Working Through Variants of a Minibinder for Probable N-acetyltransferase 14

The target is Probable N-acetyltransferase 14, a bacterial protein, and the binder is a designed chain of 69 residues. The site poses a mixed chemical problem. One part is a target strand, Met1 to Ile5, whose backbone can pair with a strand from a partner. Beside it lies a helix that offers greasy residues such as Phe91 and Leu95 among polar and charged ones: Lys86, Gln90, Asn94, Arg97 and Asp98. A loop, Asp7 to Thr10, and the start of another helix, Pro11 and Asp12, complete the site. A binder must cover grease with grease, satisfy the polar groups, and avoid setting like charges against each other. Everything said here about structure and binding comes from computed models, not from laboratory measurement.

Target sequence: MALKIIDHGTPDYTNMVRLREDILRKPLGLTFTPEELEKEKSNLMIGAYEDDKILGCCMLVEEAPQTVRLRQMAVLNDLQGKGVGKALIQFAENLARDHGYRRITMHARKNAVGFYEKMGYNVQGGEFEEVTIPHVVMEKEL

Starting binder sequence: QNRREPLAVIPNSPRVPVDVIAEPIQKDGGLRIQYYIEIVYDDDDDDDDEEVSDEVMREAIRIIRELRQ

Folding the sequences together gives this model.
Amino acid sequence: MALKIIDHGTPDYTNMVRLREDILRKPLGLTFTPEELEKEKSNLMIGAYEDDKILGCCMLVEEAPQTVRLRQMAVLNDLQGKGVGKALIQFAENLARDHGYRRITMHARKNAVGFYEKMGYNVQGGEFEEVTIPHVVMEKEL
Amino acid sequence: QNRREPLAVIPNSPRVPVDVIAEPIQKDGGLRIQYYIEIVYDDDDDDDDEEVSDEVMREAIRIIRELRQ
């Protein structure tokens, strides 16, 4: 399995967007607009690969000088339990550390809380809905 | 598979090593180098953790950062 930093405007980015659409947007009847894609140009983007096939992705969006928000976490469903999500999060945490960040936050889907808790994330506050799906805020000190 | 020879092999004993790979890519009529991490899992032993330590991951990322500058 390969872990890559994905640069905006590359074939890897095109494949990341397709994966994100398939997993996160199309089930809700949504796609990405060009404006949305242009706005993420400066974010840190990460992909996990087997050969040339993208298996999963995530991104880090600066929220404050020492805080990043983990967003757009997507992993192929038939690869759960293969450690793709864990590897993505570990790489993201260490990439964030390398950039001087000290905290990661996220809006975690309620059904993913157990996964992030095993990785040392803690729930902050109560449940809320985003796009009709229940979420919680989670965070970890790096 | 046809992966390139690693630029660096970061020991992660007793777990699998982490390789830093340099791969030439074609972009917009030019040649560029992509740097990434490859983890080779041992599938014949399920008793041990196959995890990469944070120290090894940080070292690999440090190497990639220096190569990308």

In its starting model, the binder lays its third strand against the target's first strand, with Ile37 and Ile39 forming backbone hydrogen bonds to the target's Leu3 and Met1. Its single helix runs along the target's Gln90 to Asp98 region, and a long acidic loop joins the two. This design was the first reference. Each variant below was compared with the reference of its moment, and replaced it only if predicted to be better.

The first variant carried V52N, a swap in the binder's loop just before its helix. It was predicted to be strongly damaging, so the starting design stayed as the reference. In the reference, the backbone of Val52 made a hydrogen bond to the target's Gln90. With asparagine there, the model could no longer place the binder reliably. The swap replaces a greasy side chain with a polar one but leaves the backbone group in place, so the known contact does not explain the size of the loss.

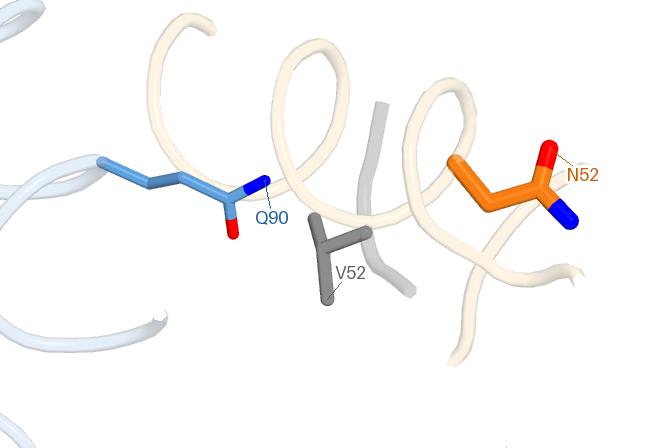
V52N, with the old side chain in gray, the new one in orange and the target's Gln90 in blue. The close-ups each come from a single predicted structure, whose polar contacts are dashed; only those that persist from model to model count as bonds in the text.

The next variant, I37D, changed the middle of the binder's third strand. This too was predicted to be strongly damaging, and the reference did not change. Ile37 had packed against the target's Leu3 and Phe91 while its backbone paired with Leu3. The variant gave no dependable placement on the target. A likely reason is that aspartate puts a negative charge where the target offers greasy surface.

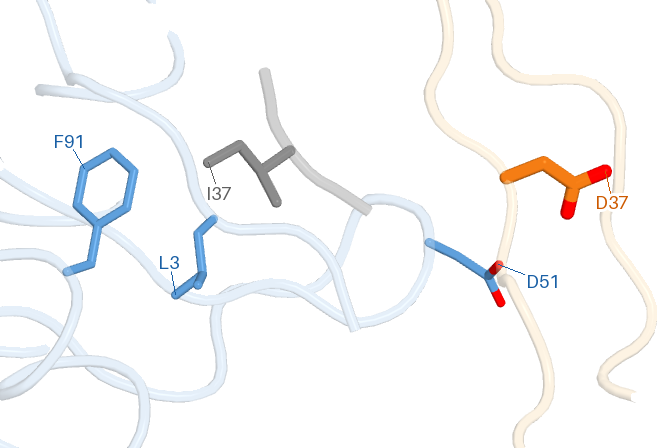
I37D, laid onto the earlier design's pose, with the target's Leu3, Asp51 and Phe91.

V9T + Q34N paired a swap in the binder's first strand with one in its third. Together they were predicted to be advantageous, by a plain margin, and this variant became the reference. Residue 9 had no steady contact with the target before or after. Gln34 had a hydrogen bond to the target's Asp12, whereas Asn34 made only slight contact with Lys4, Ile5 and Asp12. Elsewhere, the binder's Glu23 gained a salt bridge with the target's Lys4, though it also came near the like-charged Asp12. The new salt bridge may have helped, but the two swaps were not separated, so neither can be given the credit.

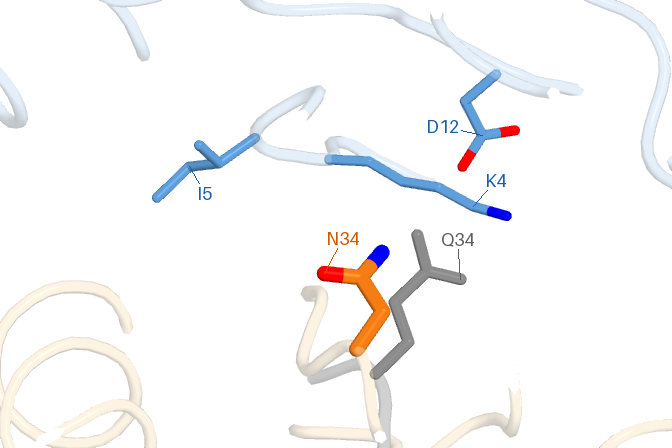
Q34N, with the target's Lys4, Ile5 and Asp12.

M57V + R68W altered two positions on the binder's helix, one near its start and one near its end. The pair was predicted to be strongly damaging and was set aside. In the reference, Met57 packed against the target's Leu3, Gln90, Phe91 and Asn94; the shorter valine kept all of these but Leu3. Arg68 had packed on Ile5 and formed a salt bridge with Asp7, and Trp68 held no steady contact at all. Tryptophan has no positive charge to offer Asp7, which probably contributed, although the variant cannot divide the blame between the two swaps.

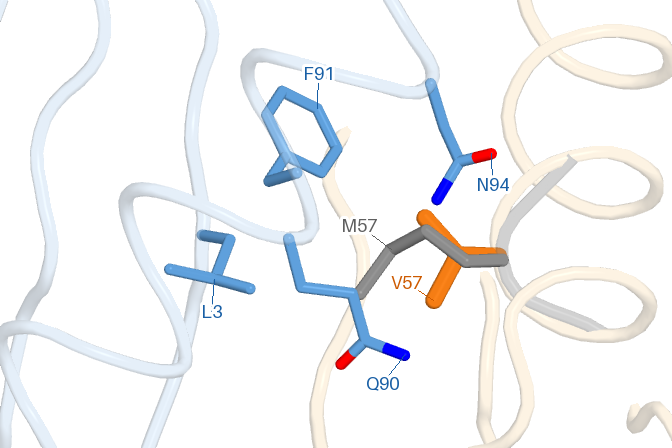
M57V, with the target's Leu3, Gln90, Phe91 and Asn94.

R32A was a single swap at the start of the binder's third strand. It was predicted to be advantageous, again plainly so, and it was carried forward as the new reference. Neither the arginine nor the alanine held a steady contact with the target. The changes appeared nearby in the binder: Lys27 gained a salt bridge with the target's Asp7, and the backbone of Asp28 gained a hydrogen bond with the backbone of Gly9. These new contacts are a plausible source of the gain, but the model does not show how losing the arginine brought them about.

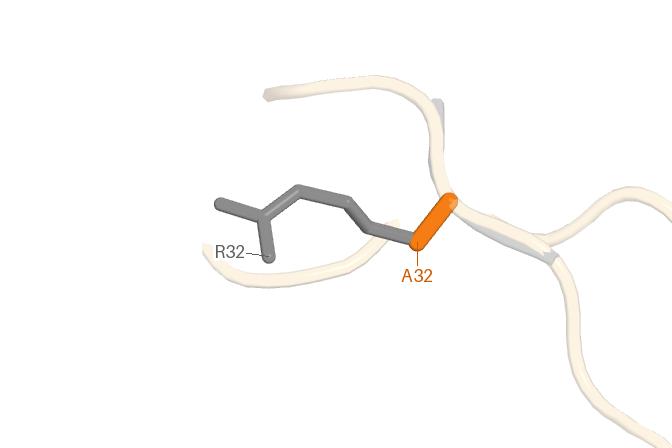
R32A, where no target residue is close enough to be drawn.

R4K + D46G touched two of the binder's loops, one near the start of the chain and one in the acidic stretch before the helix. The outcome was predicted to be neutral: the swaps were tolerated, and the reference was kept. None of the residues involved, old or new, had a steady target contact. The binder's Glu23 no longer sat near the target's Asp12, yet easing that clash of like charges brought no visible benefit. Lysine also keeps the positive charge of arginine, so the first swap was a mild one.

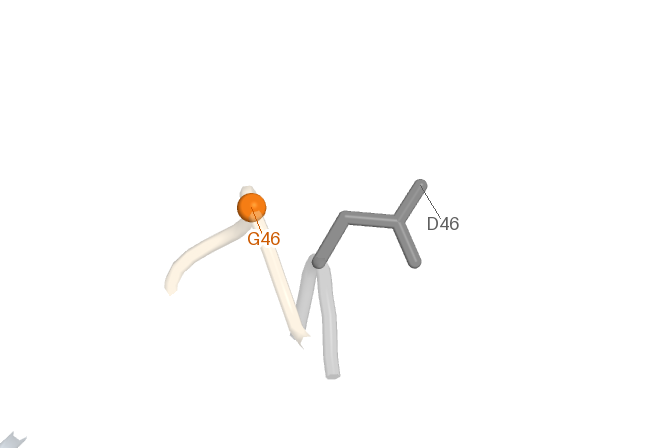
D46G, where no target residue is close enough to be drawn.

D28T tested a loop position next to the binder's second strand. The swap was predicted to be strongly damaging, and the reference stood. The backbone of Asp28 had been hydrogen bonded to the backbone of the target's Gly9; with threonine, that bond was gone and only a slight contact with Gly9 remained. Glu23 also moved out of the neighborhood of Asp12, which should not have hurt. The lost backbone bond is the likeliest visible cause, though it may not account for so large a drop.

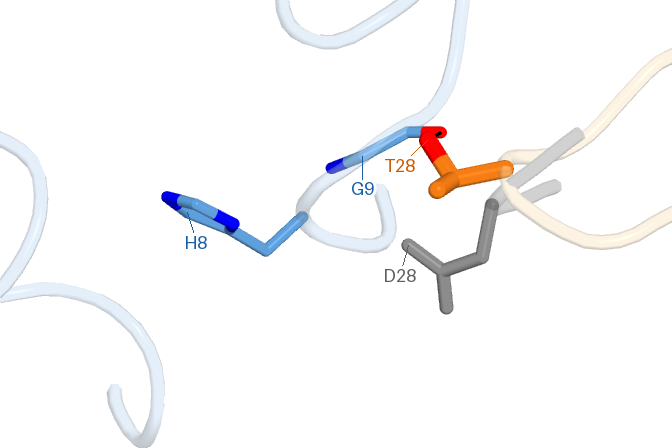
D28T, with the target's His8 and Gly9.

Y41F + D54N removed a hydroxyl at the end of the binder's third strand and a negative charge at the start of its helix. The model predicted no real change, so both swaps counted as tolerated, and neither was carried forward. Tyr41 had packed on the target's Met1; Phe41 kept that contact and added Gly83 and Ala87. Asp54 had hydrogen bonds to Gln90 and Asn94, and Asn54 held both. Asparagine is polar and close in size to aspartate, which probably explains why it could stand in.

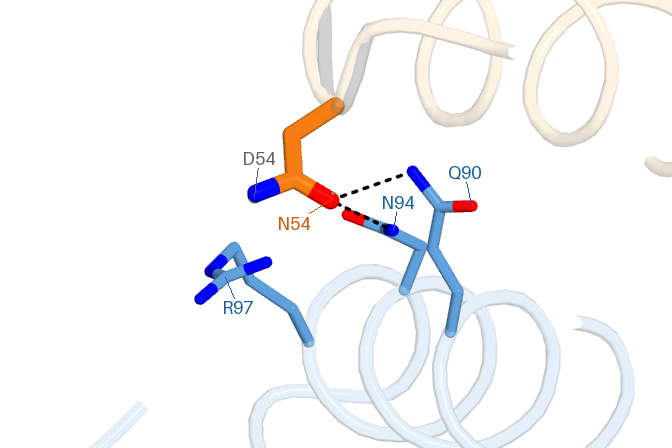
D54N, with the target's Gln90, Asn94 and Arg97.

Q26E + A32R + V40P changed the binder's second strand once and its third strand twice, with A32R restoring the residue that the reference had earlier replaced. As a set, they were predicted to be strongly damaging, and the reference was retained. Beforehand, Gln26 had only slight contact with the target's Gly9, Thr10 and Pro11, while Ala32 and Val40 had no steady contact. Afterward the model found no dependable placement. Proline often disrupts strands, and Val40 lies between two residues that meet the target's Met1, so V40P is a reasonable suspect, but the variant does not isolate it.

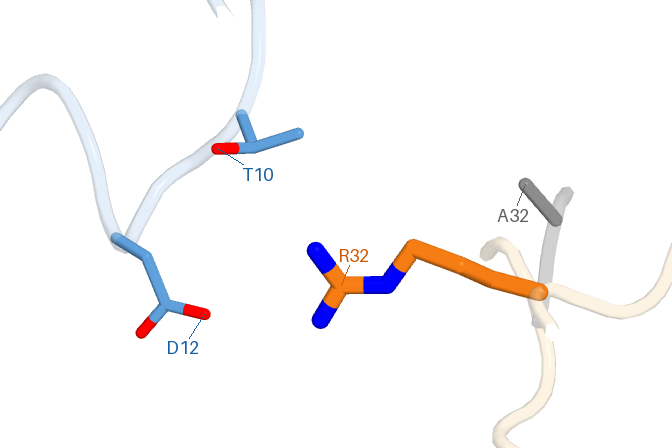
A32R, laid onto the earlier design's pose, with the target's Thr10 and Asp12.

N2G + P6V + P17S changed a residue near the start of the binder, one in its first strand and one in its second. The combination was predicted to be advantageous, plainly rather than slightly, and it became the reference. None of the three positions had a steady target contact before or after. The only listed change was that Glu23 no longer lay near the target's Asp12, and the same relief had come with earlier variants that did not improve. The contacts therefore leave the gain unexplained, and no single swap can claim it.

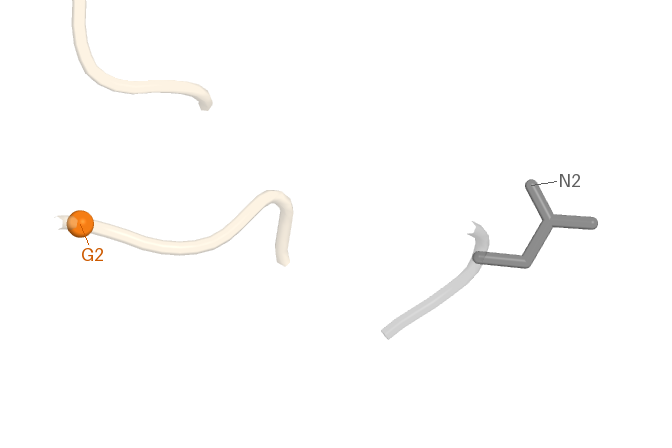
N2G, with the old binder laid onto the new pose and no target residue close enough to be drawn.

N34S + I37N + R58W made two swaps in the binder's third strand and one on its helix. This variant was predicted to be damaging, though less severely than the worst so far, and the reference was kept. Asn34's slight contacts with the target's Lys4, Ile5 and Asp12 faded with serine. Asn37 kept the backbone bond to Leu3 but lost the packing on Leu3 and Phe91. Trp58 still packed on Asn94 and added Arg97 and Asp98, where Arg58 had sat near the like-charged Arg97. Putting a polar side chain against greasy surface at position 37 may be the main cost, but the three swaps were tested only together.

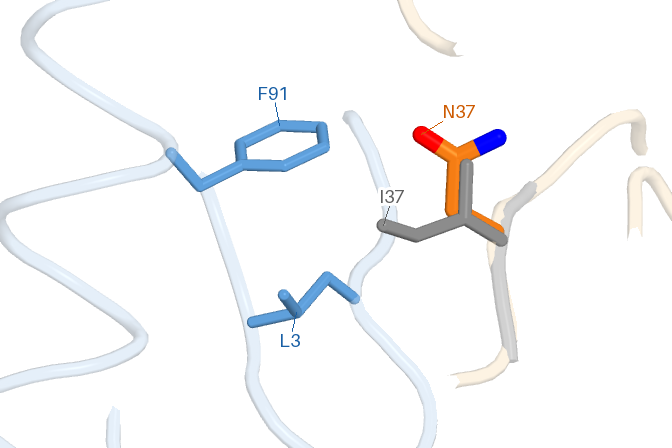
I37N, with the target's Leu3 and Phe91.

E23Q + Q26E moved a negative charge from one position to another on the binder's second strand. The exchange was predicted to be tolerated, with no gain that would change the reference. Both residues lay at the fringe of the interface: residue 23 made slight contact with the target's Lys4, and residue 26 with Gly9, Thr10 and Pro11. Those light contacts were the same after the swaps, so charge at these two places seems to matter little in this arrangement.

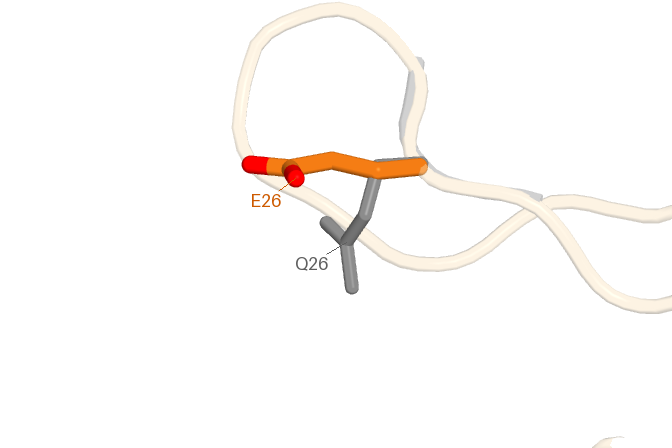
Q26E, where no target residue is close enough to be drawn.

R15H changed a single loop residue between the binder's first and second strands. The prediction was neutral; histidine was tolerated and the reference remained in place. Neither Arg15 nor His15 had a steady contact with the target, which fits the lack of effect.

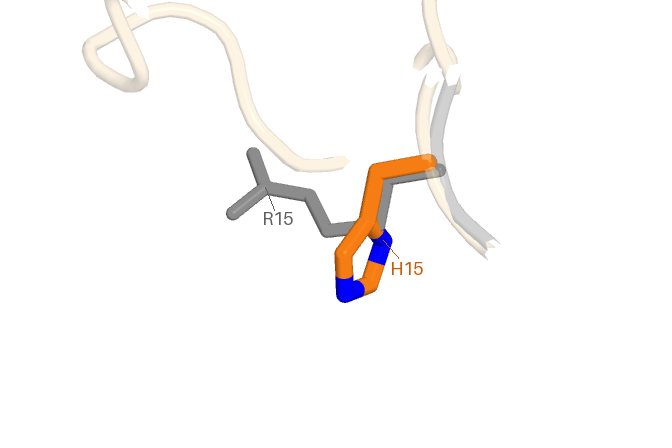
R15H, where no target residue is close enough to be drawn.

R3P + R15N + Q26K combined two loop swaps with another test of the binder's second strand. All three together were predicted to be tolerated, leaving the reference as it was. Residues 3 and 15 had no steady target contact in either form. Lys26 kept the light touch on the target's Gly9, Thr10 and Pro11 that Gln26 had made. Position 26 had now accepted both a negative and a positive side chain in variants that held level, as expected for a residue at the edge.

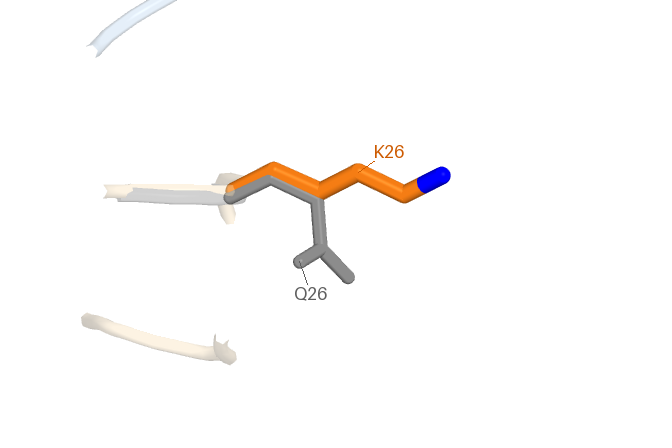
Q26K, where no target residue is close enough to be drawn.

K27R + D54L + I61A changed three residues that all met the target, one in the binder's second strand and two on its helix. They were predicted to be strongly damaging as a group, and the reference was unchanged. Lys27 had packed on the target's Asp7 and Thr10 and formed a salt bridge with Asp7; Asp54 had hydrogen bonds to Gln90 and Asn94; Ile61 had packed on Phe91, Asn94, Leu95 and Asp98. The variant had no reliable placement. Leucine cannot replace aspartate's side-chain hydrogen bonds and alanine fills less space than isoleucine, so either loss could matter, but their shares are unknown.

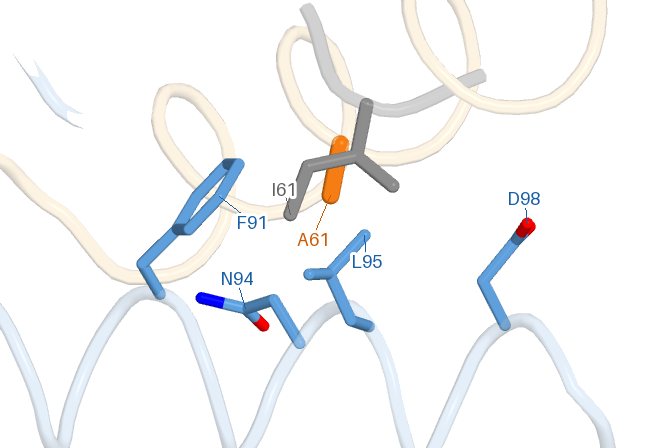
I61A, with the target's Phe91, Asn94, Leu95 and Asp98.

D48K + E51P altered the acidic loop that leads into the binder's helix. The pair was predicted to be tolerated, and the reference stayed put. Residue 48 had no steady target contact either way. Glu51, however, had packed on the target's Lys86 and formed a salt bridge with it, and Pro51 kept neither. That salt bridge probably sits where its loss costs little, though an offsetting effect of the other swap cannot be ruled out.

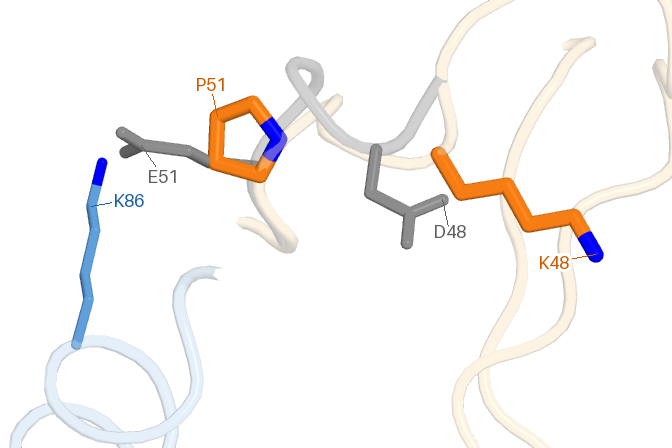
E51P and D48K, with the target's Lys86.

E59A removed a negative charge from the binder's helix. Alanine was predicted to be tolerated here, and the reference was not replaced. Residue 59 had no steady contact with the target in either form, so the small side chain gave up nothing visible at the interface.

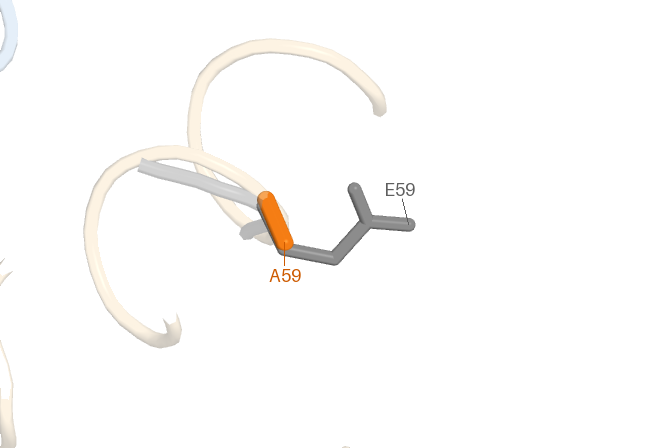
E59A, where no target residue is close enough to be drawn.

R3P + R4K + N34Q joined two swaps near the start of the binder with a return to glutamine in its third strand. Overall, the variant was predicted to match the reference, so the swaps were tolerated but not adopted. Residues 3 and 4 remained without steady target contact. Gln34 regained the hydrogen bond to the target's Asp12, while the binder's Glu23 came near another of the target's acids, Asp52. The recovered bond brought no net gain, perhaps because the added charge repulsion offset it.

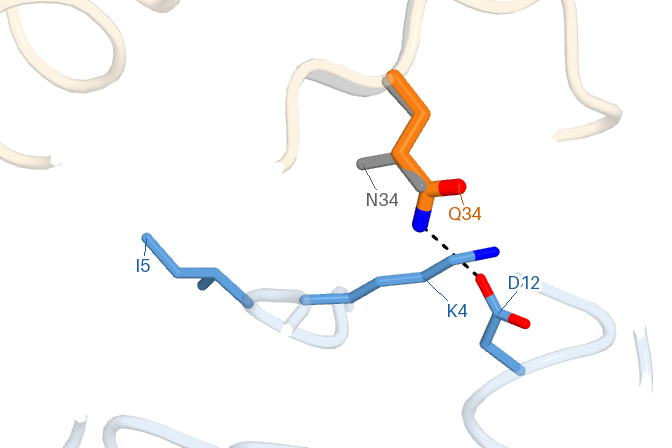
N34Q, with the target's Lys4, Ile5 and Asp12.

Q26N + Y36D + D54E changed the binder's second strand, third strand and helix. The model predicted this set to be strongly damaging, and the reference was kept. Asn26 packed on the target's Pro11 in place of the earlier light contacts. Tyr36 had packed on Ala2 and Lys4, but Asp36 reached only Lys4. Glu54 kept the hydrogen bonds to Gln90 and Asn94 while coming near the like-charged Glu93. Losing the large aromatic ring at position 36 is a plausible cause, but the set does not separate it from the other changes.

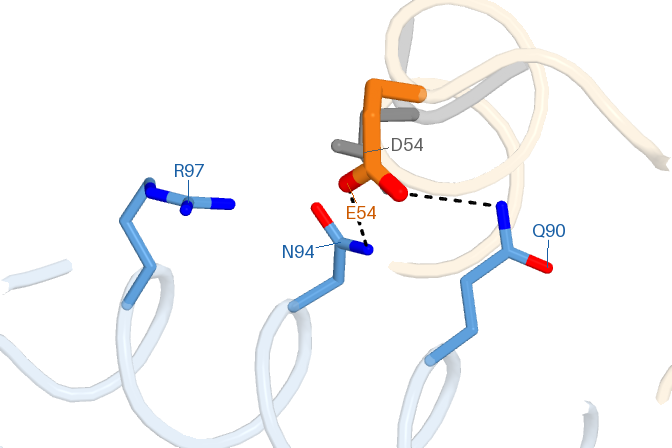
D54E, with the target's Gln90, Asn94 and Arg97.

The best design overall was therefore the reference set by N2G + P6V + P17S, which also carried V9T, Q34N and R32A. It was predicted to be far better than the starting design, with a confidently modelled interface.

Final binder sequence: QGRREVLATIPNSPRVSVDVIAEPIQKDGGLAINYYIEIVYDDDDDDDDEEVSDEVMREAIRIIRELRQ

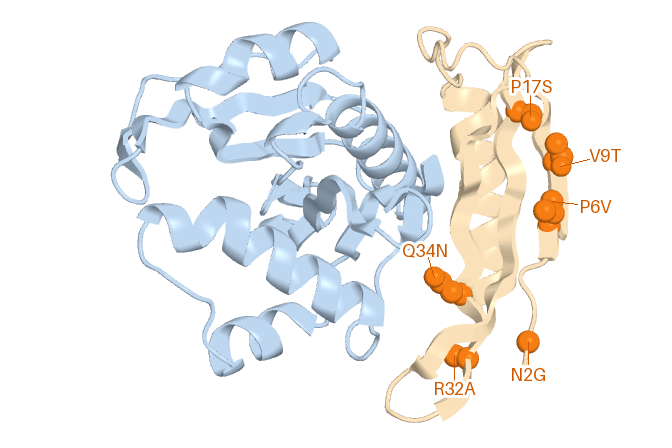
The whole final complex, with the target in pale blue, the binder in pale orange and the side chains that differ from the start as orange spheres.

What this target appears to want, on these predictions, is a binder strand paired with its Met1 to Ile5 strand and a helix laid along Gln90 to Asp98. Position 37 of the binder favors a greasy side chain against Leu3 and Phe91: aspartate alone was strongly damaging, and asparagine appeared in a losing set. Isoleucine at 61 and methionine at 57 make similar greasy contacts on the helix, and an aromatic tyrosine at 36 covers Ala2 and Lys4. Their replacements lost only in company, so keeping them is prudent rather than proven.

The loop positions ask for care of another kind. Asp28 and Val52 meet the target through their backbones, yet D28T and V52N, each tested alone, were strongly damaging. The predictions favor leaving both as they are. At position 54, a side chain that can hydrogen bond to Gln90 and Asn94 is favored; asparagine was tolerated alongside Y41F, while leucine and glutamate were seen only in losing sets. Positive side chains at 27 and 68 suit the target's Asp7, and Arg65 suits Asp98, although position 65 was never varied and the other two were changed only in combination.

Not every contact carries equal weight. The salt bridge from Glu51 to Lys86 seemed dispensable in the one pair that removed it, and asparagine and glutamine at 34 looked interchangeable in the latest reference. Positions 15 and 59, away from the target, accepted change freely. Distance from the target is still no guarantee of neutrality: replacing arginine with alanine at 32 helped without any direct contact. The predictions favor avoiding charge or polarity against the greasy patch, and being wary of proline within the pairing strand, a caution that rests on one combined variant.